The target is a winged helix-turn-helix transcriptional regulator.

Target sequence: MLDVFITSRVRRKIVVVYAKYPDFKTHVRGLAKLIKEDPGNIQRELRRLEKAGFLVSEKRGNTKVFSTNKSFPIFKELQAIVIKSQQLSNNRQRNSRNSGGEMISH

Starting minibinder sequence: SEEEKLLKEILKYMKKLTKIIDEFEAAGKGSPDISDLLVVVAAPPVDSEELEEEMEELFKDVEDEEEKKLVKKFKKLMKKYAKKMKKFIKAAQ

A model of the two together, with the target as the first chain:
Amino acid sequence: MLDVFITSRVRRKIVVVYAKYPDFKTHVRGLAKLIKEDPGNIQRELRRLEKAGFLVSEKRGNTKVFSTNKSFPIFKELQAIVIKSQQLSNNRQRNSRNSGGEMISH
Amino acid sequence: SEEEKLLKEILKYMKKLTKIIDEFEAAGKGSPDISDLLVVVAAPPVDSEELEEEMEELFKDVEDEEEKKLVKKFKKLMKKYAKKMKKFIKAAQ
């Protein structure tokens, strides 16, 4: 049960990063620092996303580097979905910050 | 081509799933989490057991009867979508 929640949170963070920045390349430890998640959980999710076709990997010495599969045939559709997901999350953060009514968001 | 036909089916299922997600959003009940639904469509589990576990978790707090009908539709389409995606990934390898 807990692993499913952790996996969903970690997967979402990874998908958001790589959909927004398709040229982004880093190893597991760099990504773990960036999104503040456990490297073991990140490595597992990166492999799952590669298996699904969203990411590709290449070997750099003893380390795998992951990047977005821009040649994945439905990449643009996937990117649009992720961007909408991010917009919805930002809108929810707004409702807890209405202090003085200056927050006119678009 | 056969691969092109499979991709067209995948895109068709993505559209249907996104439309149901829009219906969940319009209902405005606070469950399920719309962002999580969108991510699962963008990166579906390959394994059917994982898919079933994720569907159960995503919809665990849905109590509204009209939303339960949407849940059934979403689960049915998601199974077909994940199966087509798995077939496509396997054929590309």
């Amino acid at each position: 049960m807990l692993d499913v929640f952790i996996t969903s949170r970690v997967r979402r963070k990874i998908v958001v990063v790589y959909a927004k920045y398709p040229d982004f390349k880093t190893h597991v430890r760099g990504l773990a620092k960036l999104i503040k998640e456990d490297p073991g959980n990140i490595q597992r999710e990166l492999r799952r996303l590669e298996k699904a076709g969203f990411l590709v990997s290449e070997k750099r010495g003893n380390t795998k580097v992951f990047s977005t599969n821009k040649s994945f045939p439905i990449f643009k559709e996937l990117q649009a979905i992720v961007i909408k997901s991010q917009q919805l999350s930002n809108n929810r953060q707004r409702n807890s910050r209405n202090s003085g009514g200056e927050m006119i968001s678009h | 081509s056969e691969e092109e036909k499979l991709l067209k089916e995948i895109l068709k299922y993505m559209k249907k799933l996104t439309k149901i997600i829009d219906e969940f959003e319009a209902a405005g009940k606070g469950s399920p989490d719309i962002s999580d639904l969108l991510v699962v469509v963008a990166a579906p589990p390959v394994d059917s057991e994982e898919l079933e576990e994720e569907m159960e978790e995503l919809f665990k707090d849905v109590e509204d009867e009209e939303e339960k009908k949407l849940v059934k539709k979403f689960k049915k389409l998601m199974k077909k979508y994940a199966k087509k995606m798995k077939k496509f990934i396997k054929a590309a390898q």

All structures and outcomes here are computed rather than measured, so every effect on binding is a prediction.

## Variant 1: V39W

Once V39W is made in its second helix, the binder is predicted to grip the target more loosely than the starting design, which serves as the template. Tryptophan is much bulkier than valine and may be hard to accommodate, but neither design docks reliably enough to identify a clash.

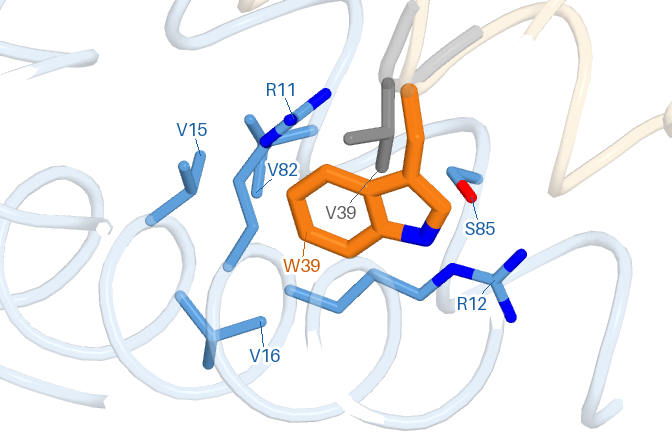
Binder edit V39W, with the old side chain in gray, the new one in orange, and target residues R11, R12, V15, V16, V82 and S85 in blue. Dashes in these pictures mark polar contacts in a single prediction; the discussion ignores those that don't recur across predictions.

## Variant 2: E25Y

With E25Y, the modelled hold on the target is essentially unchanged, and the edit is not kept. An aromatic ring replaces a negative charge in the binder's first helix, and the binding mode remains uncertain with either residue.

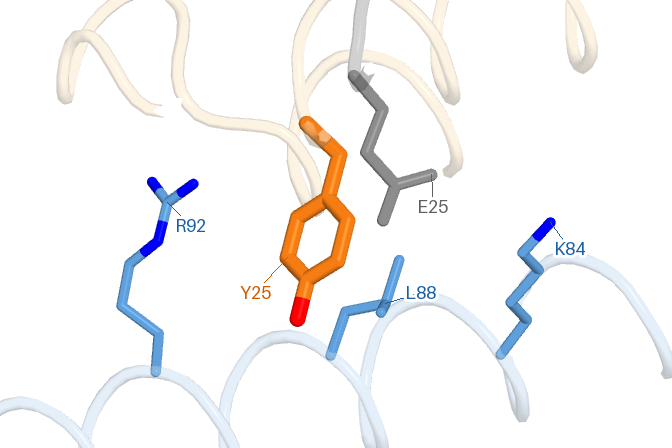
Binder edit E25Y with target residues K84, L88 and R92.

## Variant 3: E53D

With E53D in place, the binder is expected to bind about as well as the template, which is retained. The edit shortens a side chain in the binder's third helix while preserving its charge. Such mild chemistry is consistent with a neutral result, although neither model supplies dependable contacts.

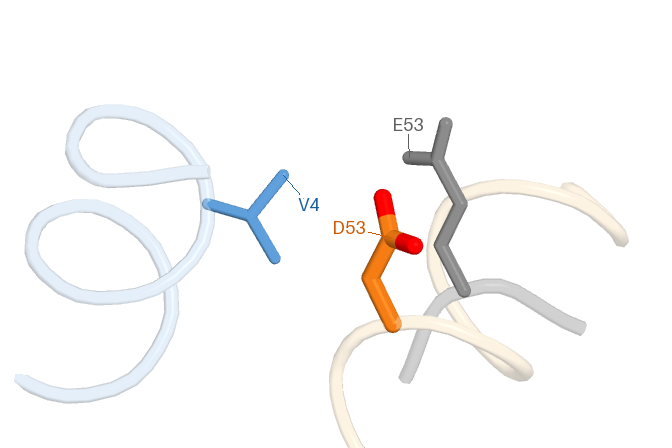
Binder edit E53D with target residue V4.

## Variant 4: A42N

A42N is predicted to disfavor complex formation relative to the template. Asparagine is more polar than alanine and less suited to a helix, so it may unsettle the end of the binder's second helix. With both poses uncertain, this is an inference from chemistry alone.

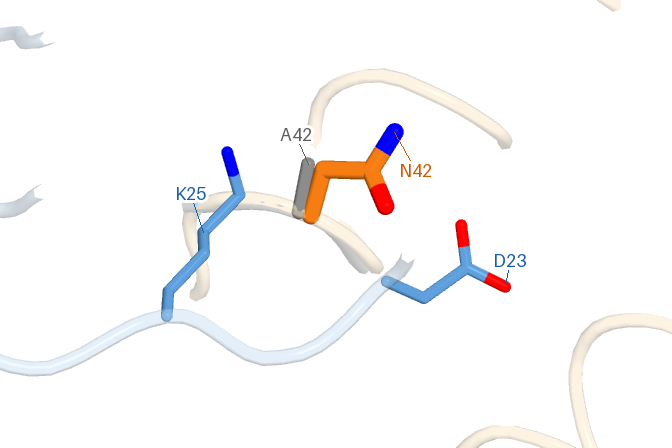
Binder edit A42N with target residues D23 and K25, the old binder superimposed on the new pose.

## Variant 5: V41S

Once V41S is made, the computed grip is weaker than the template's. A small hydroxyl-bearing side chain replaces a branched hydrophobic one in the binder's second helix. Some nonpolar packing may be lost, but neither complex is well enough defined to show where.

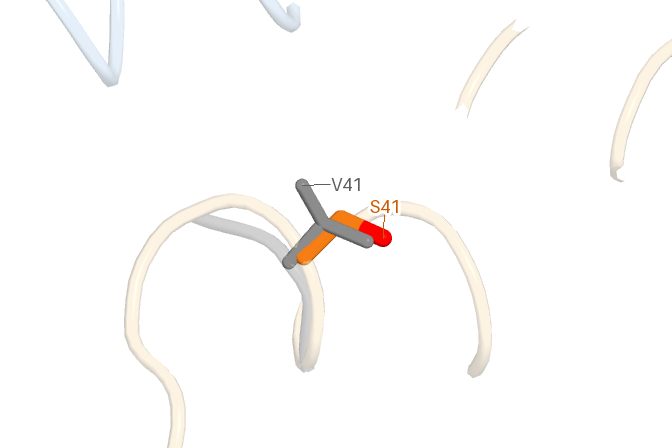
Binder edit V41S, the old binder superimposed on the new pose, with no target residue near enough to draw.

## Variant 6: M14V

With M14V, the predicted hold on the target loosens. Valine is shorter than methionine and branches close to the backbone, which could cost the binder's first helix both reach and stability. Again, there are no trustworthy contacts to test that reading.

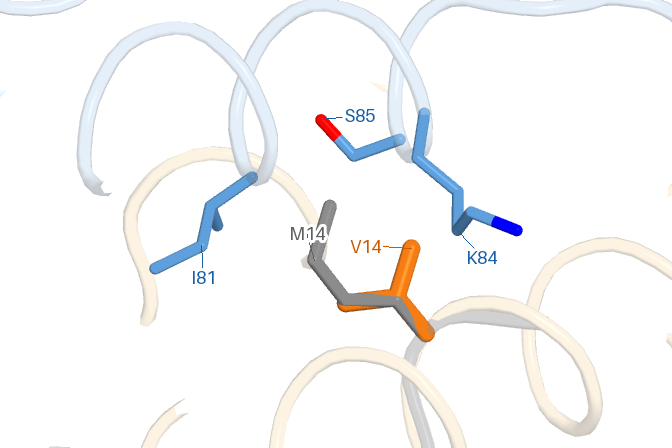
Binder edit M14V with target residues I81, K84 and S85, the old binder superimposed on the new pose.

## Variant 7: K60E

A binder carrying K60E is expected to bind much as the template does, and the edit is set aside. Charge reversal appears to be tolerated in this binder loop, though the placement on the target stays unresolved.

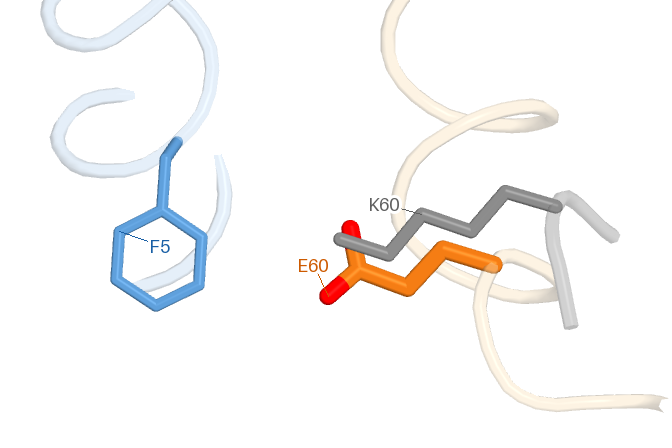
Binder edit K60E with target residue F5.

## Variant 8: I34D

I34D disfavors complex formation in the prediction, so the starting design remains the template. The edit replaces a hydrophobic side chain in the binder's second helix with a carboxylate, which is costly to bury. The models are too uncertain to show whether burial is the cause.

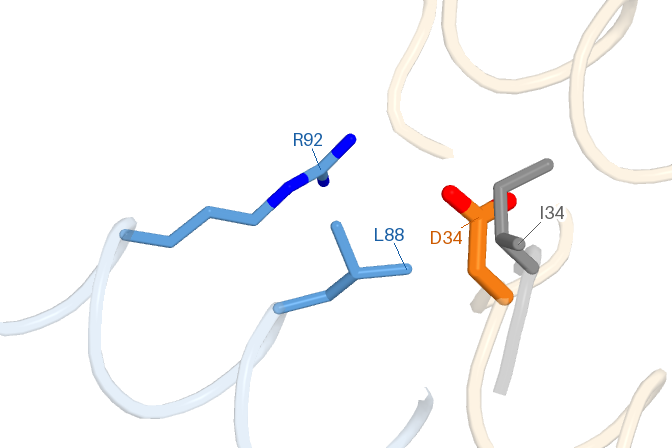
Binder edit I34D with target residues L88 and R92.

## Variant 9: V39L

Once V39L is made, the binder is predicted to grip the target more tightly than the template does. Where the valine design has no settled placement, this variant docks in a defined way, with L39 in its second helix resting against target residues R12, V16, V82 and S85. Leucine reaches further than valine without the bulk of tryptophan, and probably fits this partly hydrophobic patch better than either. The variant becomes the template.

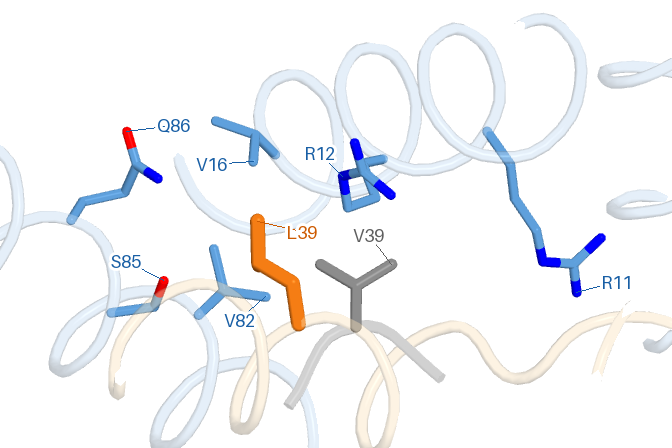
Binder edit V39L with target residues R11, R12, V16, V82, S85 and Q86.

## Variant 10: L38R

With L38R, the modelled hold loosens sharply. In the template, L38 of the binder's second helix lies against I81, K84 and S85 on a target helix; with arginine, the binder no longer docks reliably. A likely reason is that the edit disrupts hydrophobic packing while bringing a positive charge close to the target's K84. Leucine is retained.

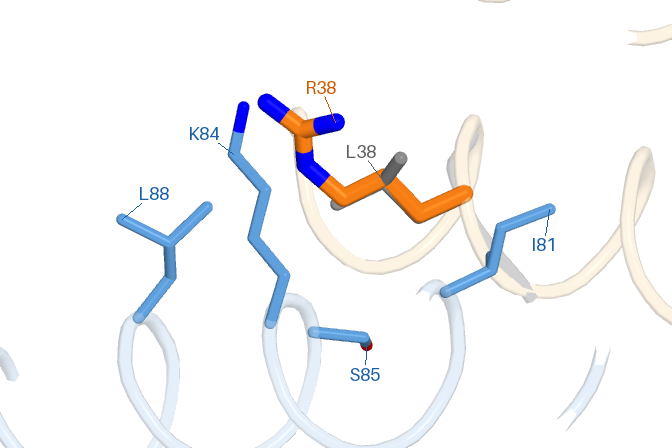
Binder edit L38R with target residues I81, K84, S85 and L88, the variant superimposed on the template's pose.

## Variant 11: A43Y

With A43Y in place, the binder is expected to bind far better than the template. A43, in the loop after the binder's second helix, touches target residues R11 and V15 and forms a backbone hydrogen bond to R11. Tyrosine keeps that bond and the V15 contact, and exchanges the packing against R11 for the target's A19, F54, L78 and V82. Its ring appears to fill a hydrophobic pocket beyond alanine's reach.

The wider interface also shifts. Binder residues P44, P45 and E54 gain contacts with the target's F54, R11 and S8, respectively, while binder L7, L11 and M14 lose theirs with the target's P73, I74 and E77. A43Y joins V39L in the template.

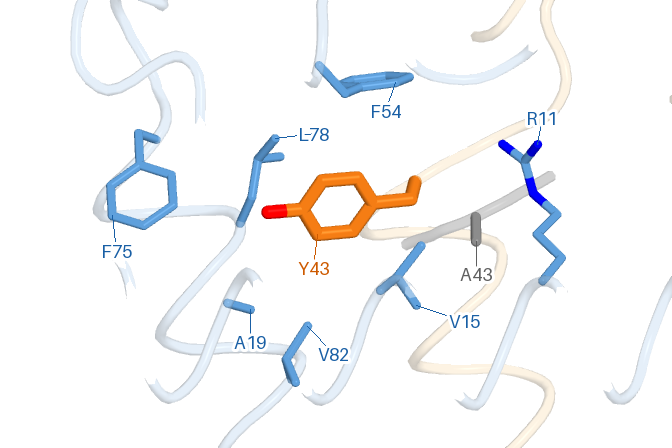
Binder edit A43Y with target residues R11, V15, A19, F54, F75, L78 and V82.

## Variant 12: L39W

L39W is predicted to strongly disfavor complex formation. The template's leucine sits among target residues R12, V16, V82 and S85, whereas the tryptophan variant has no well-defined binding mode. As with V39W, the result suggests that an indole ring is too large for this site, despite being hydrophobic.

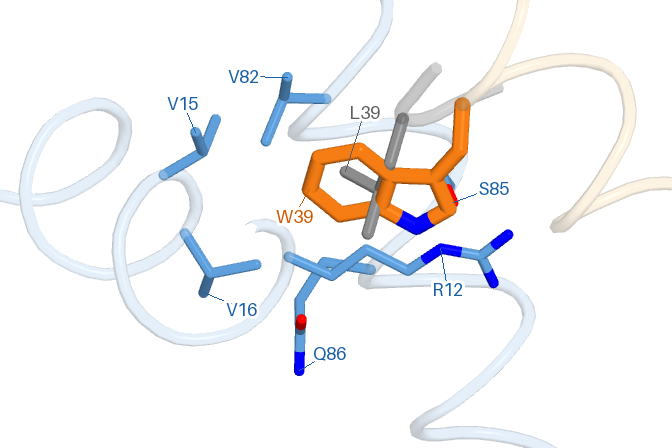
Binder edit L39W with target residues R12, V15, V16, V82, S85 and Q86.

## Variant 13: L39V

Once L39V restores the starting residue, the computed grip is looser than the template's. Valine still touches the target's R12 but loses V16, V82 and S85, presumably because it is too short. Binder D33 also loses its salt bridge to target R92, and binder S35 its backbone hydrogen bond to target S85. A new salt bridge from binder E54 to target R12 apparently does not compensate.

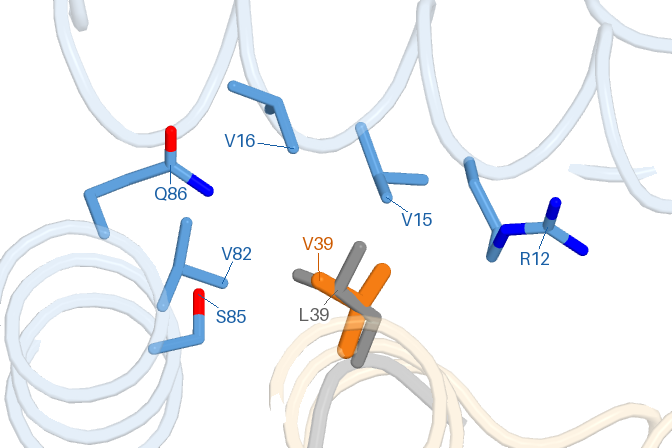
Binder edit L39V with target residues R12, V15, V16, V82, S85 and Q86.

## Variant 14: T18E

With T18E, the predicted hold becomes much weaker. T18, in the binder's first helix, has no persistent contact with the target, yet glutamate leaves the whole pose uncertain. Direct contacts therefore do not explain the loss. The longer, charged side chain might disturb the binder's own packing or approach a nonpolar part of the target.

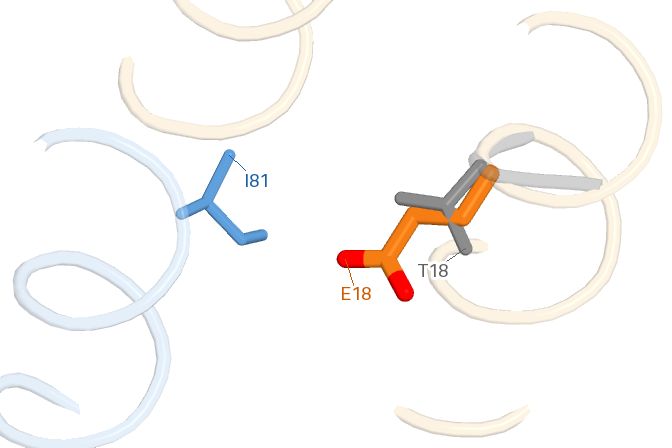
Binder edit T18E with target residue I81, the variant superimposed on the template's pose.

## Variant 15: L39Q

A binder carrying L39Q is expected to bind far worse than the template. Leucine's packing against target residues R12, V16, V82 and S85 gives way to an unresolved complex. Glutamine is broadly similar in size, so polarity is the more likely problem: the target's valine side chains offer its amide no hydrogen bonds. The template keeps L39.

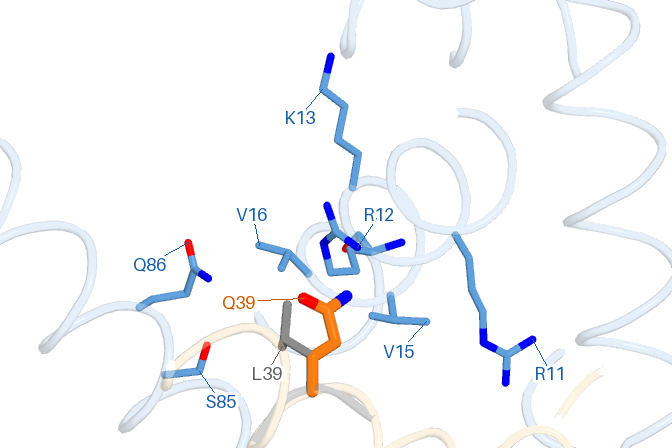
Binder edit L39Q with target residues including R12, V15, V16 and S85, the variant superimposed on the template's pose.

## Variant 16: E57D

E57D is predicted to leave complex formation largely unaffected. In the binder's third helix, E57 lies against target residues V4 and F5; aspartate keeps F5, exchanges V4 for S8 and forms a salt bridge with the target's R12. Binder E54 moves from target S8 to a salt bridge with R12, and binder K60 meets target F5, while binder L7 and M14 part from the target's I74 and I81. The gains and losses seem to cancel, and the edit is not carried forward.

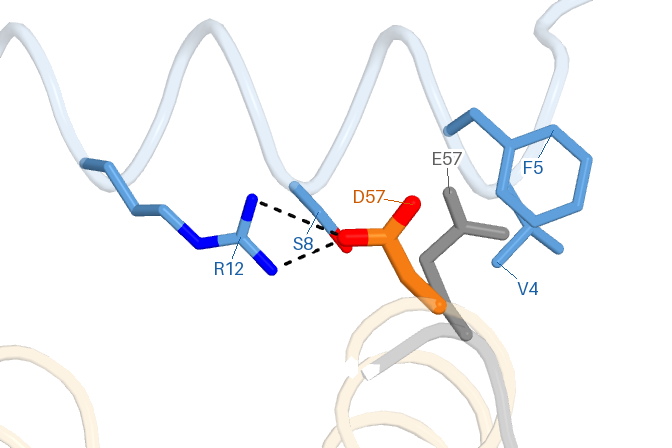
Binder edit E57D with target residues V4, F5, S8 and R12.

## Variant 17: L7K

Once L7K is made, the binder is predicted to grip the target more tightly than the template does. This position in the binder's first helix touches target I74 both before and after the edit. Elsewhere, binder M14 regains target E77, while binder Y43 loses target A19, binder P44 loses target F54, and binder S35 loses its backbone hydrogen bond to target S85.

These changes do not clearly explain the improvement. Lysine may preserve the packing through its hydrocarbon stem while presenting a charged tip to solvent. The edit is kept.

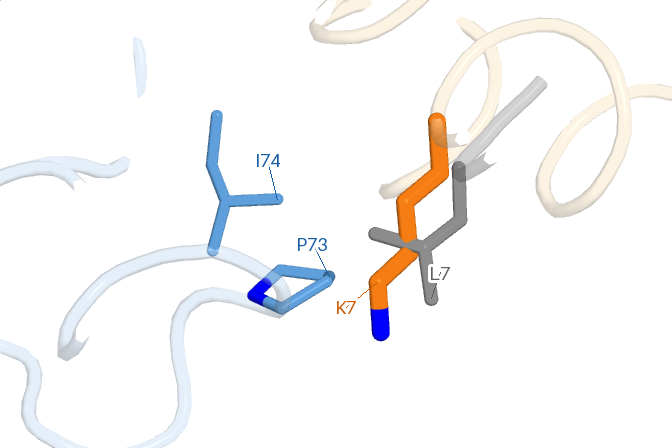
Binder edit L7K with target residues P73 and I74.

## The resulting design

The best design of the series combines V39L, A43Y and L7K. It has a confidently modelled interface and is predicted to bind far better than the starting design.

Final sequence: SEEEKLKKEILKYMKKLTKIIDEFEAAGKGSPDISDLLLVVAYPPVDSEELEEEMEELFKDVEDEEEKKLVKKFKKLMKKYAKKMKKFIKAAQ

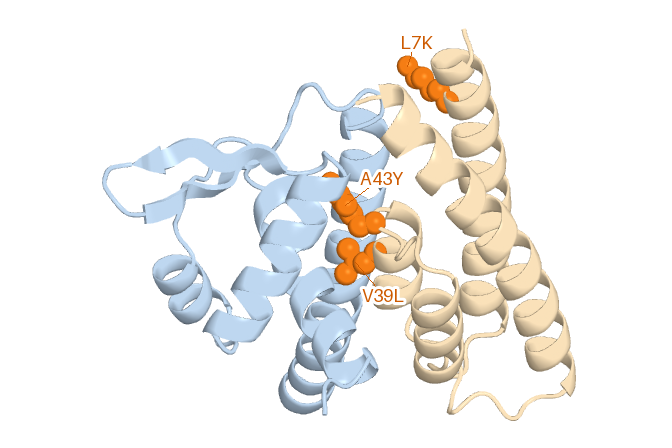
The whole final complex, with the target in pale blue, the binder in pale orange and the side chains that differ from the start as orange spheres.

## What the target asks of a binder

The predictions favor a hydrophobic center built on the binder's second helix and the following loop. Binder position 39 prefers a medium-sized aliphatic side chain, leucine, against the target's R12, V16, V82 and S85. Position 43 benefits greatly from tyrosine, whose ring reaches the target's V15, F54, L78 and V82 while its backbone bonds to R11. At position 38, leucine suits the target's I81, K84 and S85 far better than arginine does.

Around this center, binder M14 and A42 meet target I81, and binder I34 meets target L88, which may explain in hindsight why the edits there fare poorly. Lysine is preferred to leucine at binder position 7, beside target I74. The final model also pairs binder D22, D36 and E50 with target K84, R12 and R48 in salt bridges, and sets the binder's fourth helix against target A52, F54 and the F72 to I74 loop, although no variant edits those binder positions.

The predictions argue against shorter, much bulkier or polar side chains at binder position 39, against arginine at 38, and against acidic residues at 18 or 34. They also favor leaving binder M14, V41 and A42 as they are. The edits at binder positions 25, 53, 57 and 60 make little difference, even where salt bridges are added, and the largest predicted gain comes from matching a side chain to the target's hydrophobic surface.